# A nanobody against the ancillary SecYEG translocon subunit

The target was the ancillary SecYEG translocon subunit from Betaproteobacteria.

Target sequence: MSDHHFEAEEVDRLKDWWKRHGNWVSMLFALGLLSIAGWRAWGWYEDKQAQEAAEIYDRVVIASAKADLQALKQESGSLFEQYPKTAYAPLAALLSAKQHAFAGDLKTTTTLLQWVVDKGKDEGLVAVARLRLAAALLEDGKADEALTVLDAMKSAKSAESFELSRLDRRGDALISLGRKEEAVKAWEEALEKSMDDPGWKQLLQIKRDHAASSPGKTS

Starting nanobody, numbered sequentially along the chain: EVQLVESGGGLVQPGGSLRLSCAASGFTFSTVDMGWFRQAPGQEREFVAWITWSNGLTYYSDSAKGRFTISRDNAKNTVYLQMNSLKPEDTGVYFCAKDLDYFFFLYGKFSWGQGTQVTVSS

The predicted pose of the binder on its target:
């Protein structure tokens, strides 16, 4: 008896509620669906961009394996132009810089590494690029520029992970400049860091001791 | 893949000479520091010699200085260790080593060869 009245009154209440609120509830539901669709479309676009960049990067890897510098320049250039924001662009630049360094083209090497330093978003990749850039500058006889690049790393968030390598390379740059006391200090700081390889500790000790015993250069 | 292949070891009389070679591949040889370590039985690896790529600076252990000469030939991707006036204390396995390769994030330490045996005995 009361169950039939109770059910009929609930249906009428629900109908009145929909009449009063149905339009804005439908609009909120439609906005929710559009937001989900937008999120899904953006995710699909990002995945497509990454997939297209990966296909170009595969060709970069093939060109690198063949030491084909012309193809390497072409395919890496396509990545830099079309997909500069993907991780593949700085990875291609690092791989291309390696092959140009092997071929003795230090100008192209430093240009590619500088691009990663300037445009790279991954602090780890940027730090690697800076270490490689400093190494190439030292090879090119530009120890003062190498030192500037190494000192710029100190302010990066990833600096602690690369501090041992930075300090060792800083010592190499300083000794090339004849600044032996500063080189000794850089290698002493490097020796204070944790090391996984006992060979590194022995090498750093030898570098420090040789610099300490060397005649200093005065300008 | 990085490959370091040592050669030139052998048996020699005290006062004799050997020339060790390390053929290198799988990295940019002209931009990497390299050197030699040795290990006698029951002992830790001991630094012997090192050569930098940037300005060709050489470093020697006290026991090697004046007797050993490290050199490199970038055209052949090869590092040499000329060992003169060999002593029985120089006996051990000689390993070629290379510095960190910054192109690969997974390498934070020396890469080692398999080693070549040097034996100096009467």
């Amino acid at each position: 008896m009361s169950d039939h009245h109770f059910e009929a009154e609930e249906v009428d209440r629900l109908k009145d509620w929909w009449k009063r609120h149905g339009n804005w509830v439908s609009m909120l539901f439609a906005l929710g669906l559009l937001s989900i669709a937008g999120w899904r479309a953006w995710g699909w676009y990002e995945d497509k961009q990454a997939q297209e960049a990966a296909e170009i990067y595969d060709r970069v890897v093939i060109a690198s394996a063949k030491a084909d510098l012309q193809a390497l320049k072409q395919e890496s250039g396509s990545l830099f132009e079309q997909y500069p924001k993907t991780a593949y662009a700085p990875l291609a630049a690092l791989l291309s810089a390696k092959q140009h360094a092997f071929a003795g083209d230090l100008k192209t090497t430093t240009t590619l590494l500088q691009w990663v330093v300037d445009k790279g978003k991954d602090e780890g990749l940027v730090a690697v690029a800076r270490l490689r850039l400093a190494a190439a500058l030292l090879e090119d006889g530009k120890a003062d520029e190498a030192l500037t690049v190494l000192d710029a790393m100190k302010s990066a968030k990833s600096a602690e992970s690369f501090e041992l390598s930075r300090l060792d390379r800083r010592g190499d740059a300083l000794i090339s400049l004849g600044r032996k006391e500063e080189a000794v200090k850089a290698w002493e700081e490097a020796l204070e860091k944790s090391m996984d390889d006992p060979g590194w500790k022995q090498l750093l000790q030898i570098k420090r001791d040789h610099a300490a015993s060397s005649p200093g250069k005065t300008s | 893949e990085v490959q370091l292949v040592e050669s030139g070891g052998g048996l020699v009389q005290p006062g004799g000479s050997l020339r060790l070679s390390c053929a290198a591949s799988g990295f940019t040889f002209s931009t990497v520091d390299m050197g030699w370590f040795r290990q006698a039985p029951g002992q830790e690896r001991e630094f012997v010699a090192w050569i930098t790529w940037s300005n060709g600076l050489t470093y020697y252990s006290d026991s090697a200085k004046g007797r050993f000469t490290i050199s490199r030939d970038n055209a052949k991707n090869t590092v040499y260790l000329q060992m003169n006036s060999l002593k029985p204390e120089d006996t051990g396995v000689y390993f070629c080593a290379k510095d960190l390769d910054y192109f690969f994030f997974l390498y934070g330490k020396f890469s080692w060869g398999q080693g070549t045996q040097v034996t100096v005995s009467s």

All structures and binding effects here were computed rather than measured, and may be mistaken.

## The CDR3 and CDR2 loops

The first step made F105W/G108L in the binder's CDR3. F105 had no consistent partner, and G108 only grazed target W200. Predicted affinity was far lower than for the starting design, which remained the current lead. The variant could not be placed reliably on the target. Both swaps added bulk, and replacing glycine restricts the backbone, so the loop may have lost its fit.

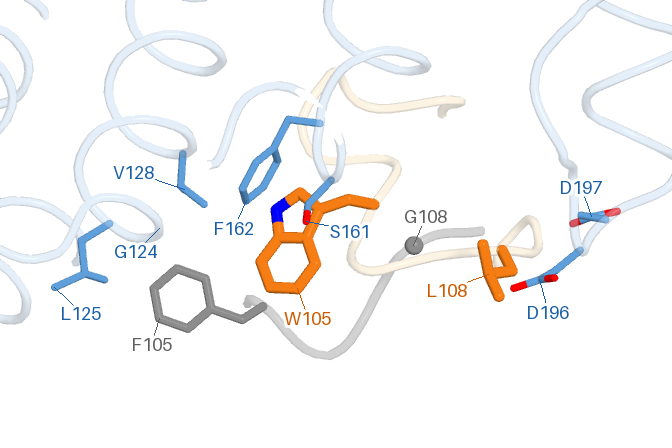
F105W/G108L overlaid on the earlier pose near target V128, F162 and D197, with old side chains gray, new ones orange and target residues blue. Only one of the repeated predictions is pictured each time, with dashes for its possible hydrogen bonds; some don't hold up in repeat predictions, and the text doesn't count them.

D101G/F105Y also changed CDR3, where D101 brushed target R132 and F105 lacked a steady contact. The pair came out far behind in the prediction, with no dependable binding geometry. Removing a negative charge near arginine, or loosening the loop with glycine, could have been responsible, though the tyrosine's effect was not separable.

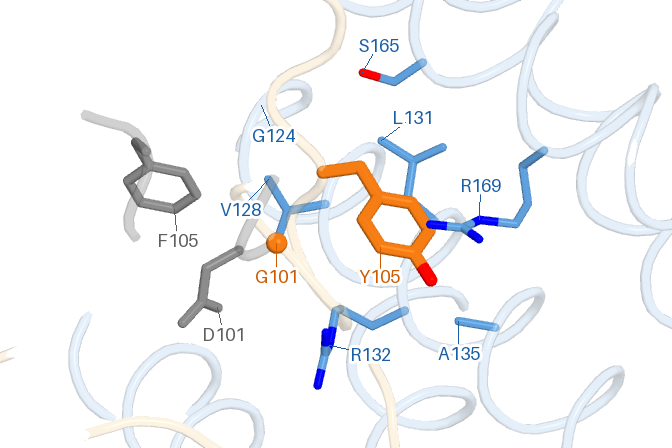
D101G/F105Y overlaid on the earlier pose, with target V128, R132 and R169.

In CDR2, N55D/Y59V replaced an asparagine that hydrogen-bonded to target S176 and a tyrosine lying against target I206, K207 and H210. This design was predicted to bind much more weakly. Its position was uncertain, but valine probably could not span the tyrosine's surface, and aspartate would have brought negative charge toward an already acidic region.

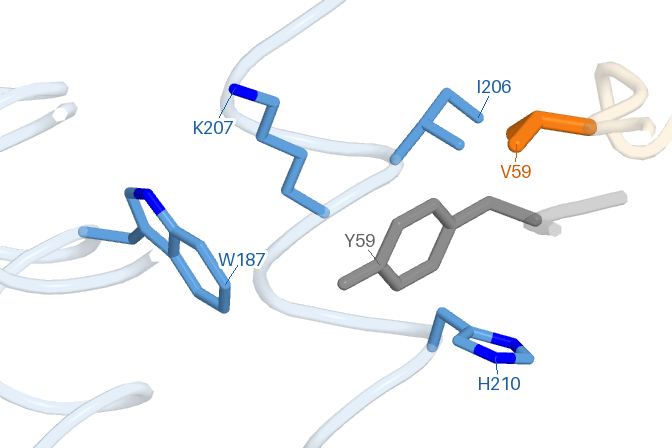
Y59V beside target W187, I206, K207 and H210.

Next came F103Y/K109E. Binder F103 rested against target L94, K98 and R132, while K109 made glancing contact with target D197 and W200. The swaps were expected to hurt badly, and no convincing complex emerged. Burying a new hydroxyl may have been costly, as may reversing a charge beside the target's aspartate.

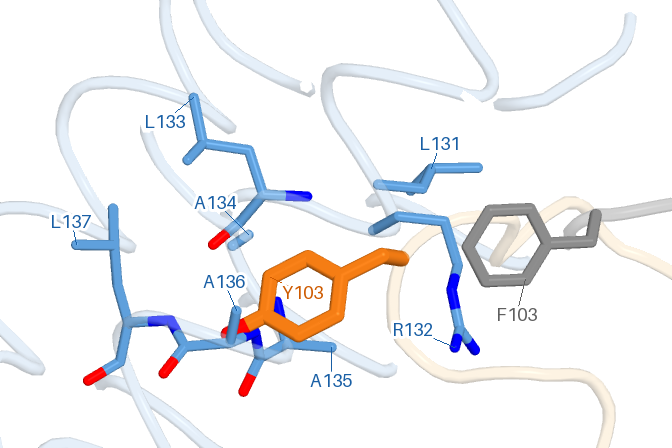
F103Y superimposed on the earlier pose, near target L131, R132 and A135.

L57E/F103L changed that same phenylalanine together with binder L57, which skimmed target I175. Predicted affinity fell far below the lead's, leaving no trustworthy pose to inspect. Leucine kept the hydrophobic character but lacked a flat face to lay along lysine and arginine side chains. That could have mattered, although a glutamate near a hydrophobic residue was also suspect.

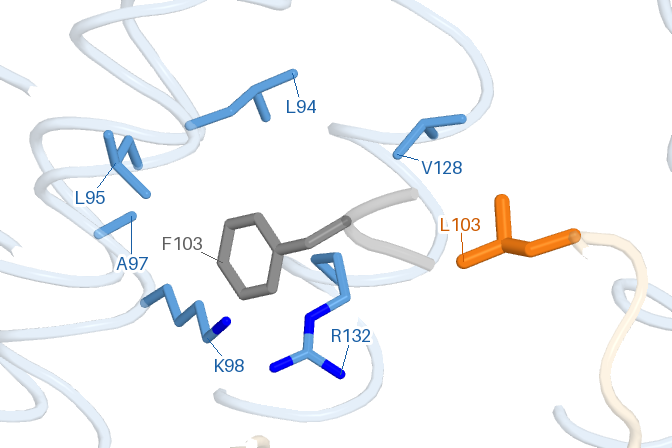
F103L superimposed on the earlier pose, among target L94, K98 and R132.

## The base of CDR3 and the neighboring loops

Y59W/F110N altered two aromatics. Binder Y59 covered target I206, K207 and H210, while F110 sat on target G199 and W200 and made a backbone hydrogen bond to D197. The combination was predicted to impair binding severely, and its placement was unresolved. Asparagine was plausibly too polar for the G199/W200 surface, and tryptophan may have crowded the other site.

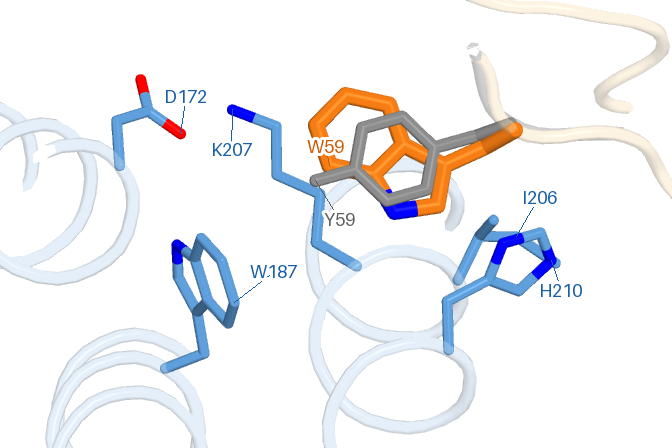
Y59W laid over the earlier pose, with target W187, I206, K207 and H210.

With D99W/Y102M, the binder exchanged an aspartate that leaned on target W200 and a tyrosine that met target L131 and S165. The prediction put it far behind. No reliable contacts were available to explain why, though tryptophan might not have fitted the aspartate's space, and flexible methionine might have been a poor substitute for a ring.

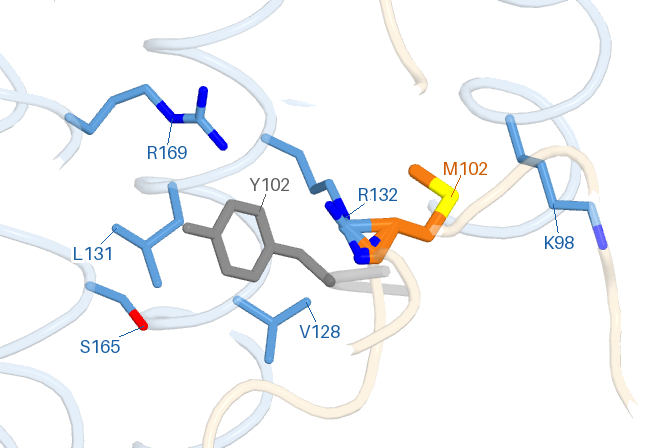
Y102M near target L131, R132, S165 and R169.

The next step was S54A/F110L. Binder S54 lay against target L138, and F110 occupied the target's D197/G199/W200 patch. Predicted affinity was much higher, and this became the current lead. A54 touched both L138 and E139 of the target, while L110 preserved the phenylalanine's contacts, including the backbone hydrogen bond. Alanine may have suited a leucine neighbor better than serine did, and leucine may have fitted its patch more easily than a rigid ring. Neither swap was tested alone, so neither could take the credit.

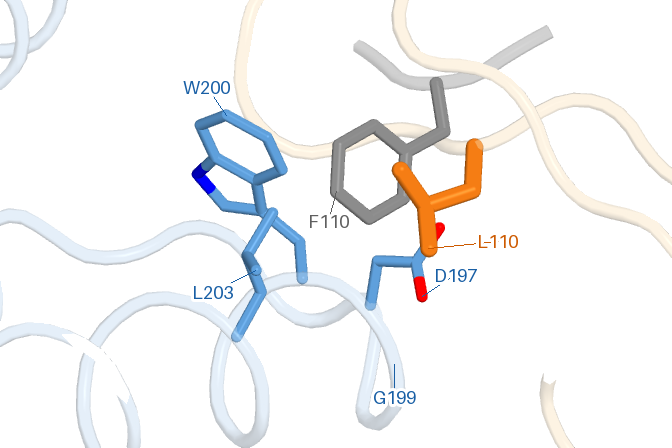
F110L against target D197, G199, W200 and L203.

On that background, T31S/G108P changed a CDR1 threonine contacting target A101 and F102, and the CDR3 glycine at the fringe of target D197 and W200. The variant was predicted to bind more weakly than the lead. P108 reached target L164, S165 and W200, and binder F104 gained target K98 and F102. However, S31 merely brushed target E139, binder W53 lost target A135, and binder D99 lost target W200. The new packing apparently did not repay what was given up elsewhere.

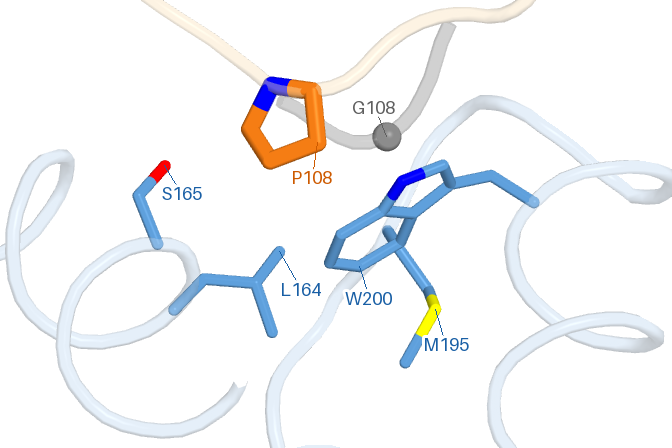
G108P with target L164, S165, M195 and W200.

F105Y/L110Y introduced two tyrosines. In the current lead, F105 rested on target V128, and L110 held the target's D197/G199/W200 patch. Predicted affinity was far lower, with no well-defined pose. Both sites may have disfavored a hydroxyl against a nonpolar surface. F105Y had now appeared in two losing pairs, which made it suspect without isolating its effect.

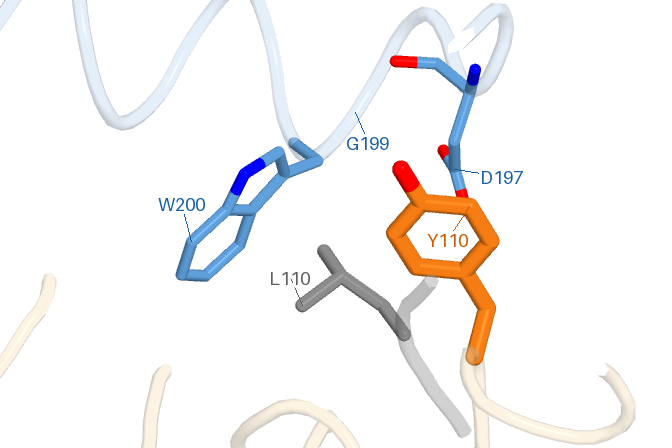
L110Y overlaid on the earlier pose at target D197, G199 and W200.

L57I/Y107F followed. Binder L57 lightly touched target D172, I175 and S176, while Y107 nestled against target L164, S165 and W200. This pair came out behind in the prediction. I57 retained only a faint contact with target I175, and F107 just grazed target S161 and S165. The tyrosine's hydroxyl may have helped seat its ring, although isoleucine's different branching could also have contributed.

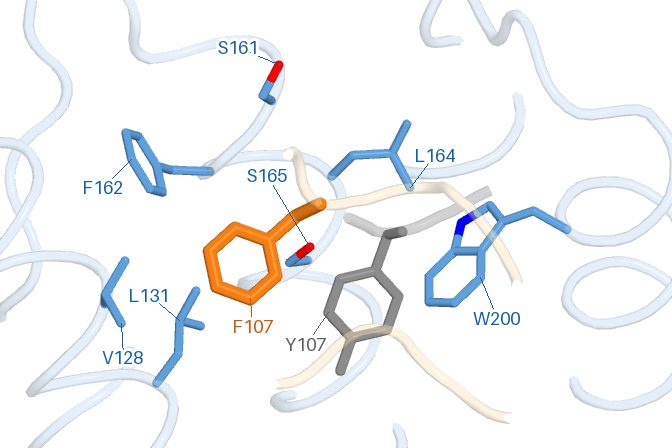
Y107F near target S161, L164, S165 and W200.

L57W/L110T replaced two binder leucines, the first loosely adjoining target D172, I175 and S176, the second covering target G199 and W200. The swaps were predicted to impair binding greatly, and the complex could not be modelled with confidence. Threonine, like asparagine earlier, probably offered too little nonpolar surface at position 110. The bulk of tryptophan was another possible cause.

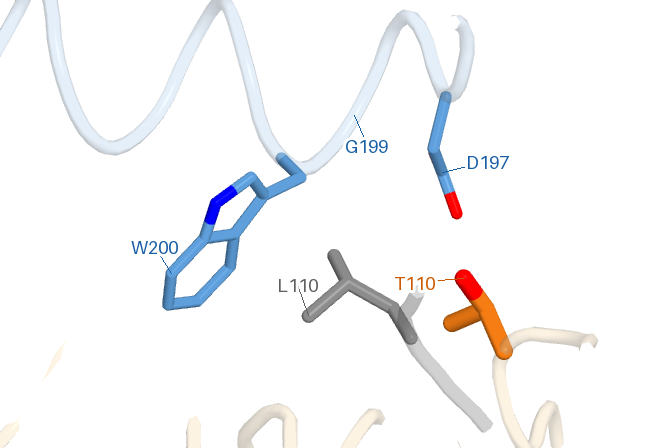
L110T laid over the earlier pose at target D197, G199 and W200.

## The loops facing the target's helices

In W53H/D99W, the outgoing tryptophan spanned target L106, A135 and E139. The outgoing aspartate contacted target W200 and lay near the similarly charged target D168. The design was predicted to bind far more weakly, and no credible arrangement was found. Any relief of repulsion was apparently outweighed, perhaps by histidine's smaller surface or by crowding from D99W, which had also belonged to an earlier losing pair.

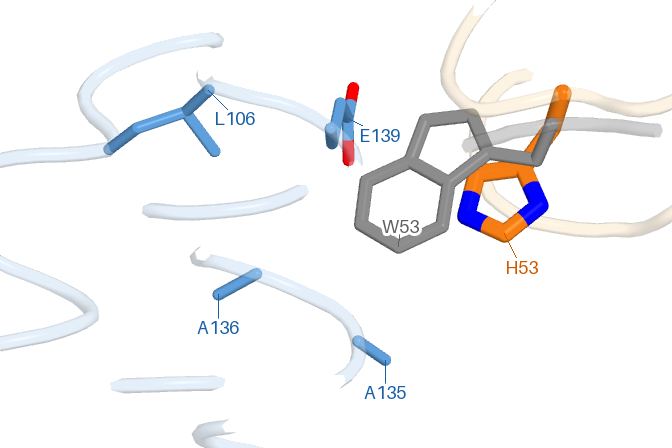
W53H beside target L106, A135, A136 and E139.

S30W/D33Y put two aromatics into CDR1, where S30 skimmed target A101 and F102, and D33 sat close to another negative charge, target D172. These swaps were expected to hurt substantially. Without a dependable pose, the cause stayed unclear. The rings may have been too large, or D33 may have been useful despite its neighbor, since it had formed a salt bridge with target R169 in the starting design.

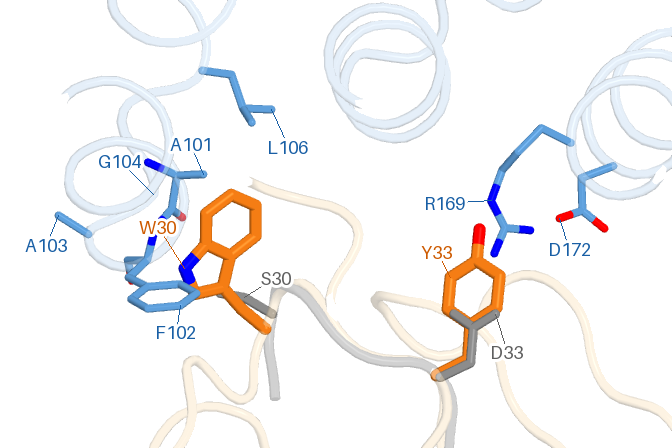
S30W/D33Y superimposed on the earlier pose, with target A101, F102, R169 and D172.

F104W/F105D changed adjacent CDR3 residues, with F104 in marginal contact with target K98 and R132, and F105 against target V128. The variant finished far behind the lead in the prediction. Neither new side chain found a steady partner, while binder F37 lost target Q202 and binder D99 lost target W200. Placing a charge where a ring had covered valine was a likely liability, and the disturbance seemed to spread beyond the two sites.

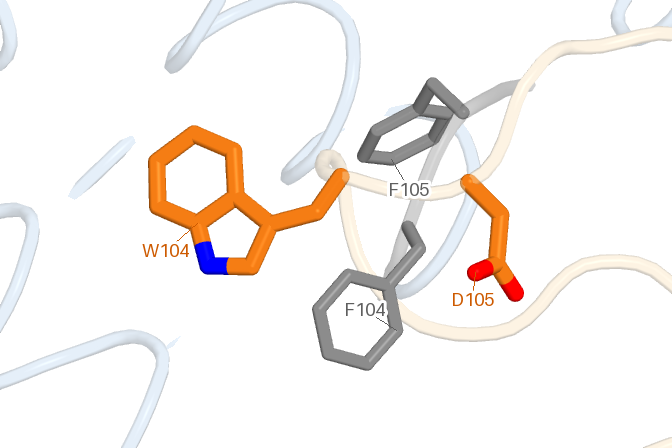
F104W/F105D with the old binder overlaid on the new pose and no target residue near enough to draw.

A54N/G108Y replaced the alanine beside target L138 and E139 and the glycine bordering target D197 and W200. Predicted affinity was lower. The binder shifted, and Y108 engaged target L164, S165, D168 and W200, hydrogen-bonding to D168, while binder F105 gained target S165. In CDR2, N54 only brushed target E139, W53 lost target A135, and N55 lost its hydrogen bond to target S176. As in the proline variant, new contacts at position 108 accompanied losses elsewhere, though the larger residue at 54 could itself have displaced CDR2.

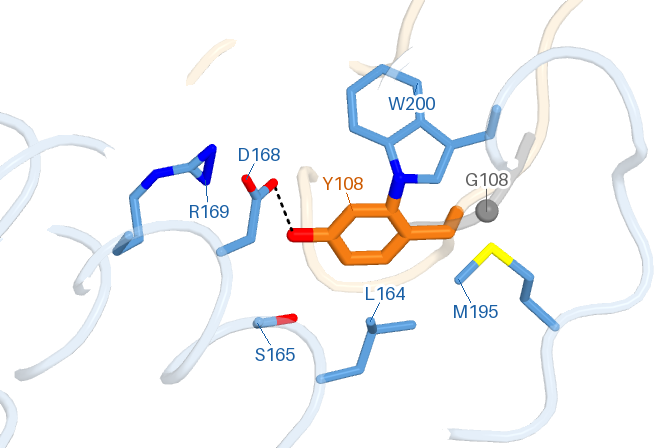
G108Y among target L164, S165, D168 and W200.

N55A/F104Y removed the asparagine hydrogen-bonded to target S176 and added a hydroxyl to the ring that grazed target K98 and R132. The pair was predicted to improve binding and became the current lead. A55 settled against target L138 and made a backbone hydrogen bond to target E139, whereas Y104 remained peripheral. Binder L57 gained target S176, Y59 reached target W187, and Y102 formed a backbone hydrogen bond with target R132. In exchange, binder F37 lost target G199, L110 lost target W200, and F47 lost its backbone hydrogen bond to target Q202. The smaller alanine may have let CDR2 sit closer, but its contribution could not be separated from the tyrosine's.

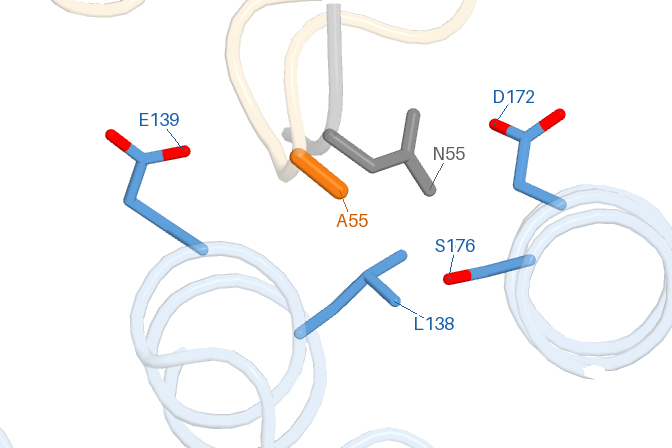
N55A with target L138, E139, D172 and S176.

## The interface as a whole

The best design carried S54A/N55A/F104Y/F110L. Its predicted affinity was far higher than the starting nanobody's, although the interface was modelled with only moderate confidence.

Final sequence: EVQLVESGGGLVQPGGSLRLSCAASGFTFSTVDMGWFRQAPGQEREFVAWITWAAGLTYYSDSAKGRFTISRDNAKNTVYLQMNSLKPEDTGVYFCAKDLDYFYFLYGKLSWGQGTQVTVSS

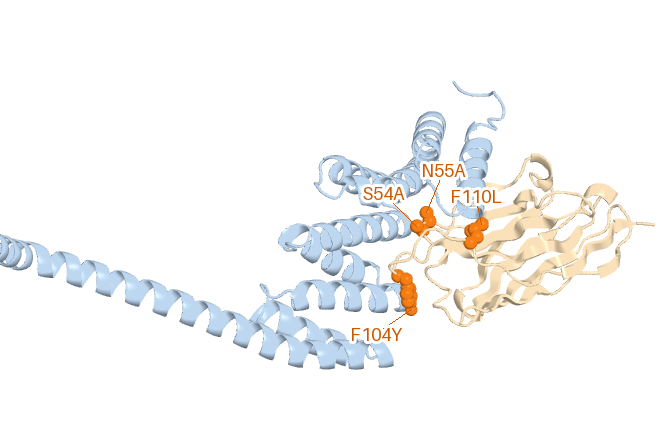
The final complex, with the target pale blue, the binder pale orange and the side chains changed by S54A/N55A/F104Y/F110L as orange spheres.

The predictions favored a binder that laid aromatic side chains across the target's helices: W53 on target L106, A135, A136 and E139; Y59 on target W187, K207 and H210, with a hydrogen bond to D172; Y102 and F103 around target R132; and F105 on target V128 and F162. Framework residues F37, R45, F47 and W50 supported these along target Q202, L203 and I206. Beside target L138 and E139, the preferred design had small, nonpolar residues at binder positions 54 and 55. At position 110 it had leucine, touching target G199 while its backbone bonded to target D197.

The predictions disfavored variants that shrank the helix-facing aromatics, introduced acidic residues at binder positions 55, 57, 105 or 109, or put asparagine, threonine or tyrosine at 110. They also favored keeping binder D99, Y107 and G108, even where a replacement for the glycine added contacts. Because every step paired two swaps, these preferences for individual positions remained inferences.